# A helical minibinder against Rsd

The target was Rsd from Alteromonadales, a regulator of the sigma(70) subunit of RNA polymerase. Every structure and binding outcome described here was computed, not measured.

Target sequence: MLSRNQEAKQRWGGQDQAIDRWLEERQLLLVQYCKLLGLPPYTENKGQLPSLENIHEFCETLVDYVSAGHFELYDRISEQAQSIDPKSKQVAEQVYPLIAVTTEAALKFNDTYGDAESDEQLKHFDADLSAVGEAIEARLELEDKLLQLLSHGELIEENTL

Starting design, 87 residues: MSEREELIERLRNLVREGIMAGEPREAIPLMVEIIEKVAENEELLKEVREQYKKYKNNPTKKTYKETFMTLKDAVFEIRREERKRRQ

Structure prediction before any mutation:
Amino acid sequence: MLSRNQEAKQRWGGQDQAIDRWLEERQLLLVQYCKLLGLPPYTENKGQLPSLENIHEFCETLVDYVSAGHFELYDRISEQAQSIDPKSKQVAEQVYPLIAVTTEAALKFNDTYGDAESDEQLKHFDADLSAVGEAIEARLELEDKLLQLLSHGELIEENTL
Amino acid sequence: MSEREELIERLRNLVREGIMAGEPREAIPLMVEIIEKVAENEELLKEVREQYKKYKNNPTKKTYKETFMTLKDAVFEIRREERKRRQ
């Protein structure tokens, strides 16, 4: 997931302020996820229950990510799809329902862990963290398709792809 | 469940609905009303009132989104304060 976002930053970064904000928020989410899993550079956390503070912080970042940073970009894709590019409309119509499924998964994770107050509420945390990680990965793939529409909104114009 | 706890749960549900349902503009004044009842942080209330005034003065898709995000952040702060009260 982090390497995918680094590739997206290399491909689309620096071209649009809203895309840059999107990719930076994605990076923050992925760093916090890796911290909870004990992935490098947070290897010392591996095999330990994370602190409630780190769990709450991840939940807030997760909800922020799925709720906010993309309204401007979704609006631009919708405008592009309606007025210029019927292929963009088809892609958006296929992608948005699948993104909504990942949004629901994120909100369910937050419902369980966003107000957790004790380690007993973390009984299933490892499995639930893995499941929300799969939803995040699926969402990143779907969002990259949308990023392609924004930066290569001229797929029909034949200048690149 | 106390009236305060019920109101905070309503706020949580309104946030979830706003994320899933796009742009339910009727939720904005309801969320503000509930936040006015439960928020104990005056700085938070000031921010909510200022942003809600901007929305009322110019209710566009952009100001809706800015206002919803402000209200969502306020709800997170209220929930964080409620967790501290239980400790």

The binder laid helices 1 and 4 against a largely helical, acidic surface. Below, target residues are labeled as such, and all others belong to the binder. On helix 1, I19 and M20 rested against target L107, while R12 and R16 formed salt bridges with target D115 and D111, respectively.

On helix 4, M69 lay against target S67 and A68, and F76 against target E60 and V63. Basic side chains lined this helix: K61 and K65 paired with target D75, K72 with target D64, R80 with target E60, R79 and R83 with target D115, and R86 with target E117.

## Step 1: D73->L/R86->H

For D73->L/R86->H, the predicted binding verdict was strongly unfavorable. On helix 4, D73 had sat near the like charge of target D64, and R86 had bridged to target E117. The variant could not be placed reliably on the target. Losing the bridge may have outweighed any relief of repulsion, but neither replacement was tested alone.

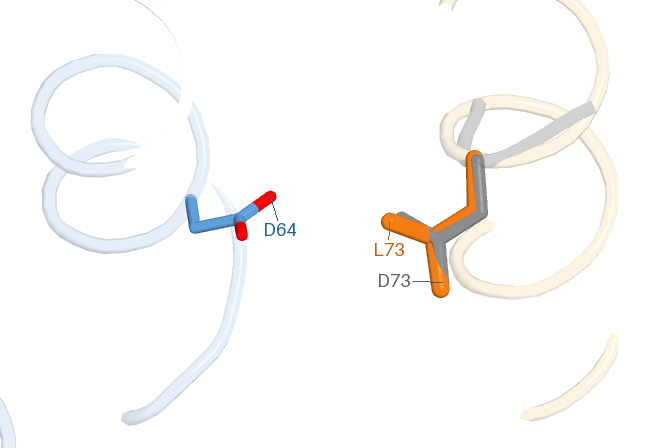
D73->L near target D64, overlaid on the earlier pose, with the old side chain gray, the new one orange and target residues blue. Here and below, any dashes link polar atoms that lie close in one sampled model; a bond that most other predictions lack is treated as absent in the text.

## Step 2: F76->H/R80->H

Following F76->H/R80->H, the complex was predicted to be less stable. Both helix 4 residues had met target E60, F76 by packing and R80 through a salt bridge. No dependable pose emerged. Histidine is shorter than arginine and mostly neutral, so a lost bridge at position 80 was a plausible cause.

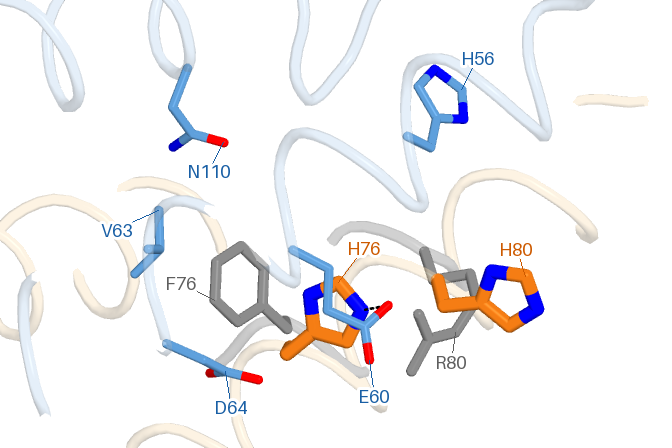
F76->H/R80->H with target H56, E60, V63 and D64.

## Step 3: R79->L/R86->I

With R79->L/R86->I in place, the binder fell far below the starting design in predicted binding. These helix 4 arginines had paired with target D115 and E117, both in a loop. Hydrocarbon side chains cannot complement those charges, which may explain the loss, although the new binding geometry was uncertain. The starting design was retained.

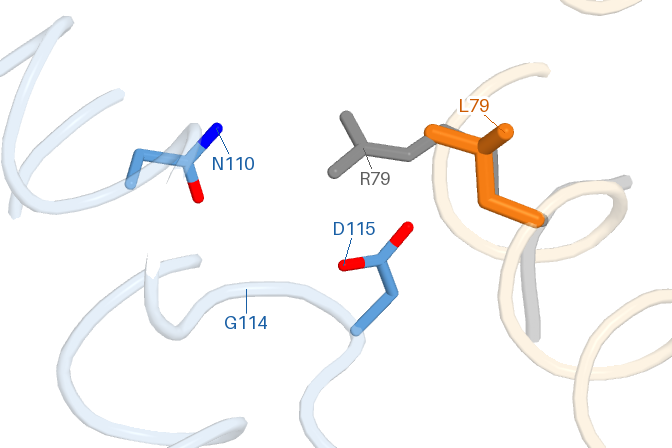
R79->L with target N110, G114 and D115.

## Step 4: G18->A

Here G18->A raised predicted binding and was carried forward. Neither glycine nor alanine at this helix 1 position held a steady contact with the target, so contacts did not explain the gain. Alanine favors helices more than glycine does, and may have steadied the segment presenting R16, I19 and M20.

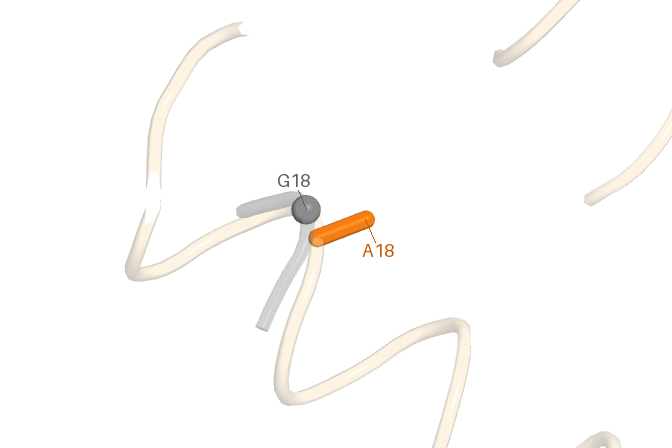
G18->A, with no target residue close enough to draw.

## Step 5: R12->Y

The computed verdict on R12->Y was strongly unfavorable. In the best design so far, R12 on helix 1 hydrogen-bonded to the backbone of target N110 and D111 and bridged to target D115. Tyrosine offered only a hydrogen bond to target D111. The pose shifted, F76 and R80 lost their contacts with target E60, and E23 approached the like charge of target D75. Arginine thus seemed to help position the whole binder.

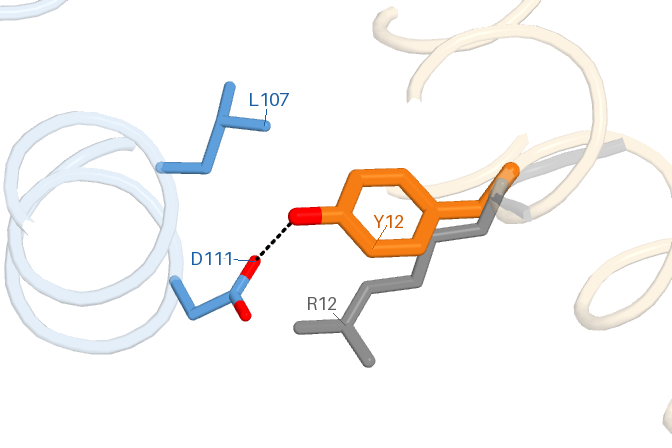
R12->Y with target L107 and D111, the old binder overlaid on the new pose.

## Step 6: A39->G

Following A39->G, the modeled complex was about equally stable. This loop position had no lasting contact with the target before or after, so its methyl group apparently mattered little to recognition. A39 was kept.

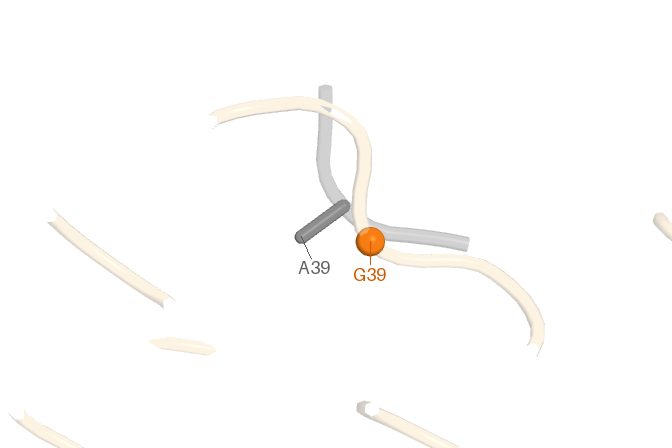
A39->G, with no target residue within drawing range.

## Step 7: R80->N/R83->L

With R80->N/R83->L in place, the binder was predicted to underperform the best design so far by a wide margin. Both helix 4 arginines had bridged to target E60. R83 had also bridged to target D115 and hydrogen-bonded to target H56 and the backbone of target G114. The variant had no trustworthy pose, but two shorter, uncharged side chains were unlikely to sustain that network.

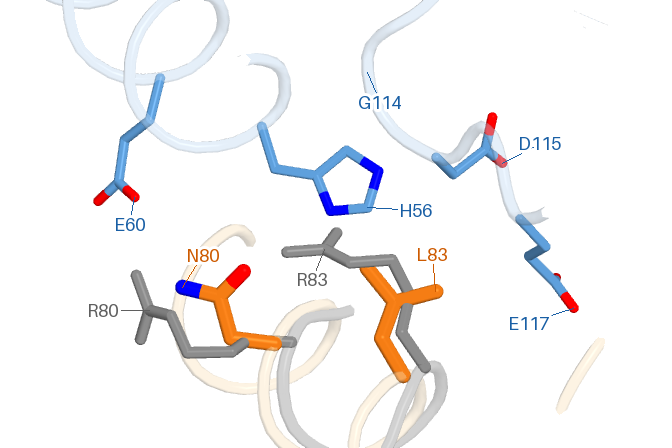
R80->N/R83->L with target H56, E60, G114, D115 and E117.

## Step 8: V48->A/F76->H

Here V48->A/F76->H raised computed binding, and both replacements were carried forward. Position 48, on helix 3, made no steady target contact in either form. H76 preserved the packing against target E60 and V63 and added a hydrogen bond to target D64, while K72 gained packing against target S67.

A ring able to hydrogen-bond seemed well suited to a valine flanked by acids, although a contribution from A48 could not be excluded. The same histidine had been part of the losing pair in step 2, which cast suspicion on R80->H there.

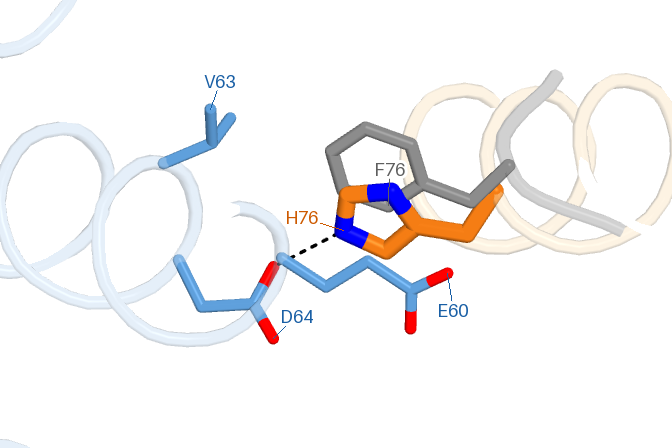
F76->H with target E60, V63 and D64.

## Step 9: G22->S/K72->W

For G22->S/K72->W, the predicted verdict was sharply unfavorable. G22, in a loop, had only grazed target F71. K72, on helix 4, had lain against target V63, D64 and S67 and paired with the aspartate's charge. The variant could not be positioned with confidence. A bulky, neutral tryptophan may have fitted poorly, though serine could also have strained the loop.

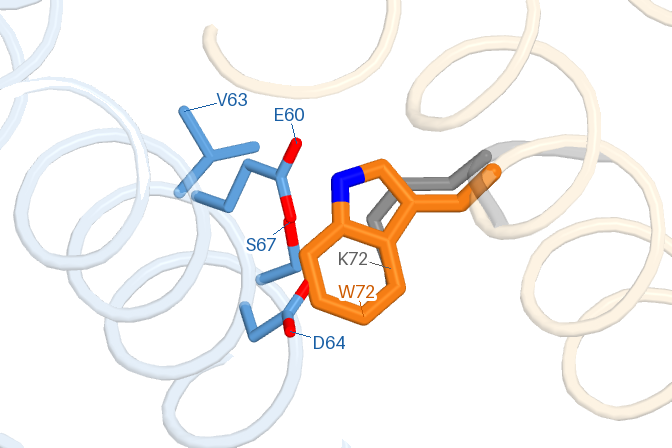
K72->W overlaid on the earlier pose, with target E60, V63, D64 and S67.

## Step 10: E77->Q

After E77->Q, the complex was predicted to be about as stable as before. Although on helix 4, neither residue engaged the target steadily. R80 gained packing against target E60 without evident benefit, and E77 stayed. Simply making the binder less negative appeared insufficient, even against an acidic surface.

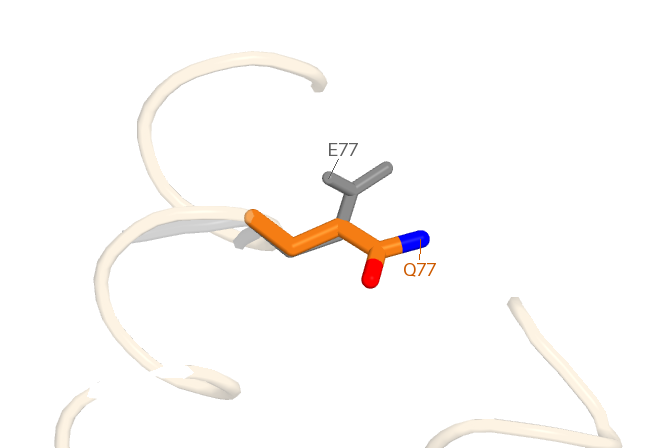
E77->Q, with no target residue near enough to show.

## Step 11: L44->V

With L44->V in place, the binder roughly matched the best design so far in predicted binding. Neither side chain at this helix 3 position made a persistent target contact. The smaller hydrophobic residue seemed tolerated, but was not adopted.

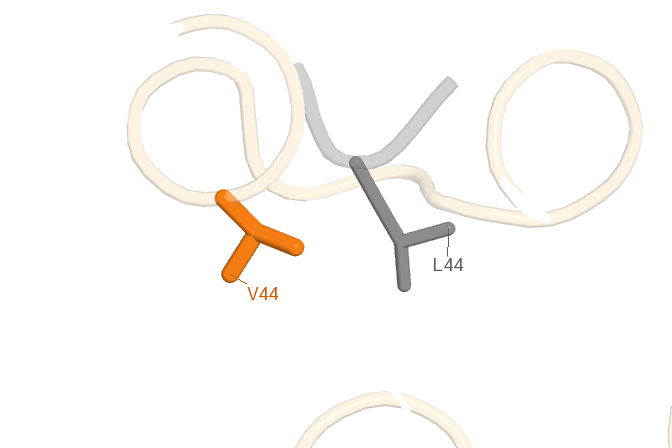
L44->V, with no target residue close enough to appear.

## Step 12: F68->Y

Here F68->Y kept predicted binding about steady. On helix 4, tyrosine preserved the packing against target F71 and added both packing and a hydrogen bond to target S67. Meanwhile I19 lost its contact with that serine, so gain and loss may have canceled. F68 was retained.

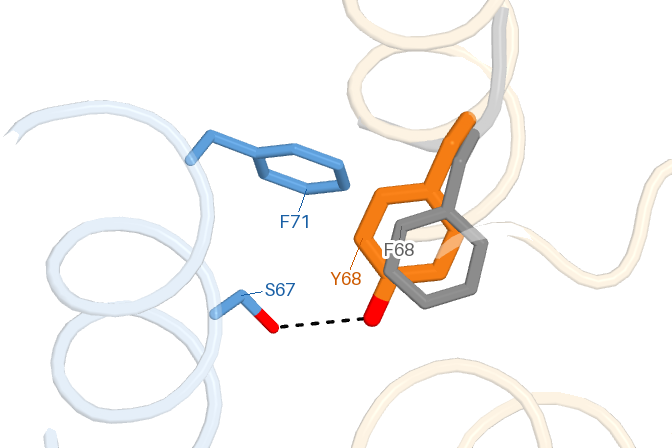
F68->Y with target S67 and F71.

## Step 13: E9->L/E23->D

The computed verdict on E9->L/E23->D was favorable, and both replacements were carried forward. Position 9, on helix 1, had no steady target contact before or after. In the loop, E23 had also lacked one, whereas D23 brushed target F71.

Elsewhere, P24 settled against target F71, K65 gained a hydrogen bond to that residue's backbone, and R12 packed against target D111. In exchange, I19 left target S67, Y64 left target F71, and K65 lost a bridge to target E72. A subtle reseating may have produced the gain, which could not be assigned to either replacement alone.

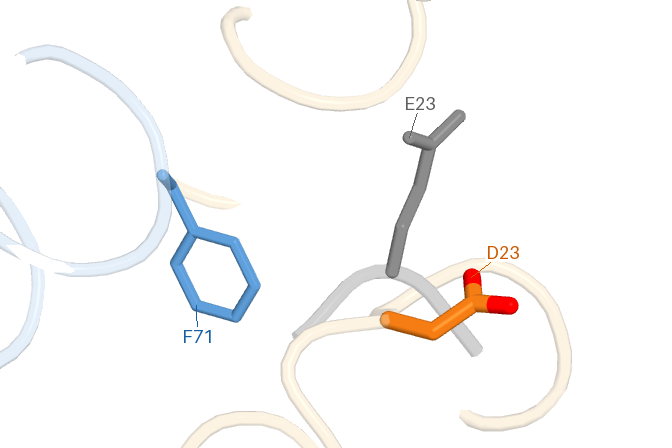
E23->D with target F71.

## Step 14: D73->G/R80->K

Following D73->G/R80->K, the modeled complex was far less stable. Glycine removed the like charge near target D64. Lysine, though still positive, kept neither the salt bridge nor the packing that R80 had made with target E60. R12, I19 and K72 also lost some packing. Lysine's shorter reach, a loosening of helix 4 by glycine, or both could have been responsible.

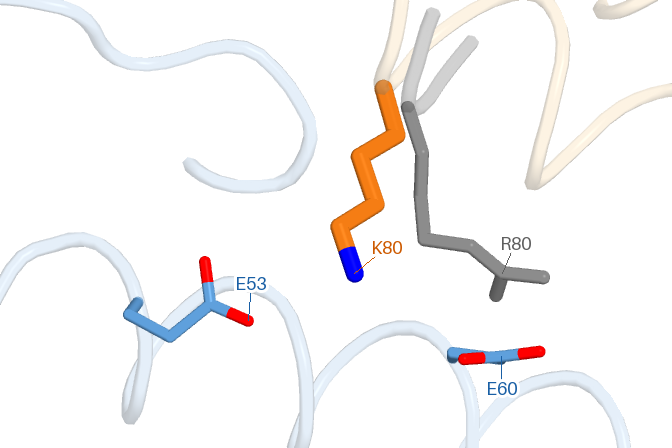
R80->K with target E53 and E60.

## Step 15: R12->H

With R12->H in place, the binder was predicted to underperform the best design so far. R12 had held target D111 through packing, a salt bridge and a backbone hydrogen bond, whereas histidine made only a hydrogen bond. R16 gained packing against that aspartate, but R16 and K65 both lost hydrogen bonds to the target backbone. As with tyrosine, a polar ring seemed a poor substitute for arginine's charge and reach.

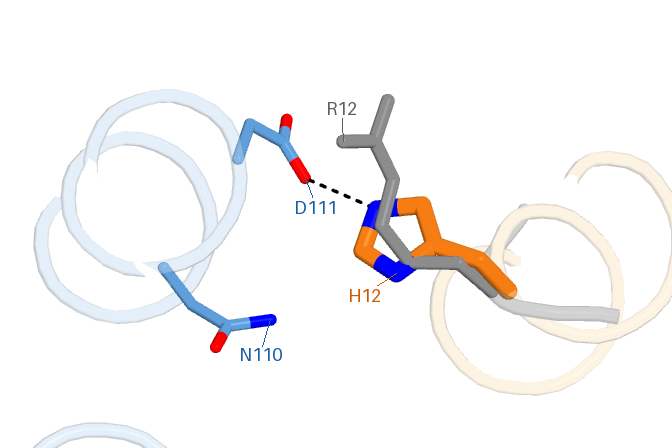
R12->H with target N110 and D111.

## Step 16: A18->F/F68->L

Here A18->F/F68->L greatly lowered predicted binding. A18 had lightly touched target F71, but the larger F18 found no steady target contact. L68 still packed against target F71 as F68 had, yet P24 lost that residue, M69 lost target S67, and K72 lost target V63. Crowding at position 18 or the missing ring at position 68 may have disturbed the binding face.

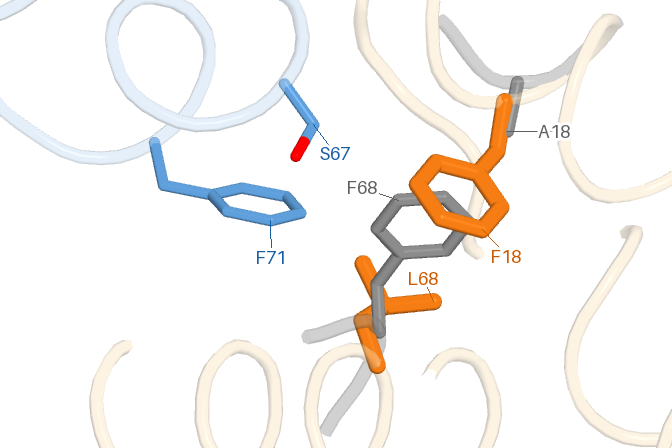
A18->F/F68->L with target S67 and F71.

## The resulting design: E9->L/G18->A/E23->D/V48->A/F76->H

The best design overall came from step 13 and included the replacements from steps 4 and 8. Its interface was modeled with confidence, and its predicted binding was far better than that of the starting design.

Final sequence: MSEREELILRLRNLVREAIMAGDPREAIPLMVEIIEKVAENEELLKEAREQYKKYKNNPTKKTYKETFMTLKDAVHEIRREERKRRQ

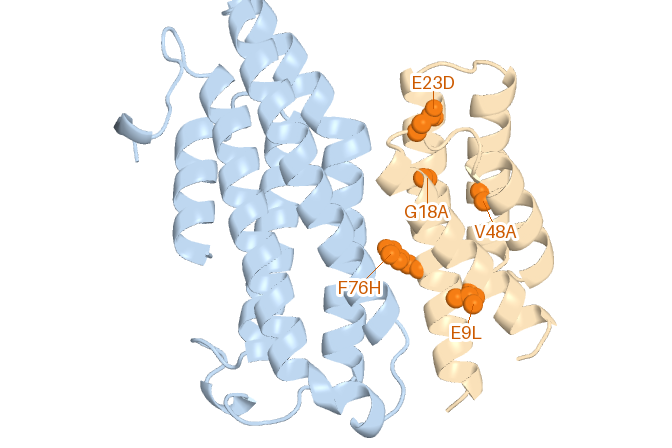
The final complex, with the target pale blue, the binder pale orange and side chains that differ from the start as orange spheres.

## What this target wants from a binder

The predictions favored long, basic side chains facing the target's acids. On helix 1, R12 and R16 met target D111. On helix 4, K65 and K72 met target D75 and D64, while R79, R80, R83 and R86 covered target E60, D115 and E117. The evidence was clearest for R12, the only one of these replaced alone.

Among those charges, the preferred design set I19 and M20 against target L107, P24 and F68 against target F71, and M69 against target S67 and A68. At position 76 it carried a ring that could both pack and hydrogen-bond. Alanine was favored over glycine at position 18, whereas H76, A48, L9 and D23 were supported only as members of pairs.

The predictions argued against exchanging the interface's basic residues for neutral or shorter ones, and, less directly, against bulky rings at positions 18 and 72. Both pairs that removed the like charge at D73 also removed an arginine, leaving the value of that change unresolved.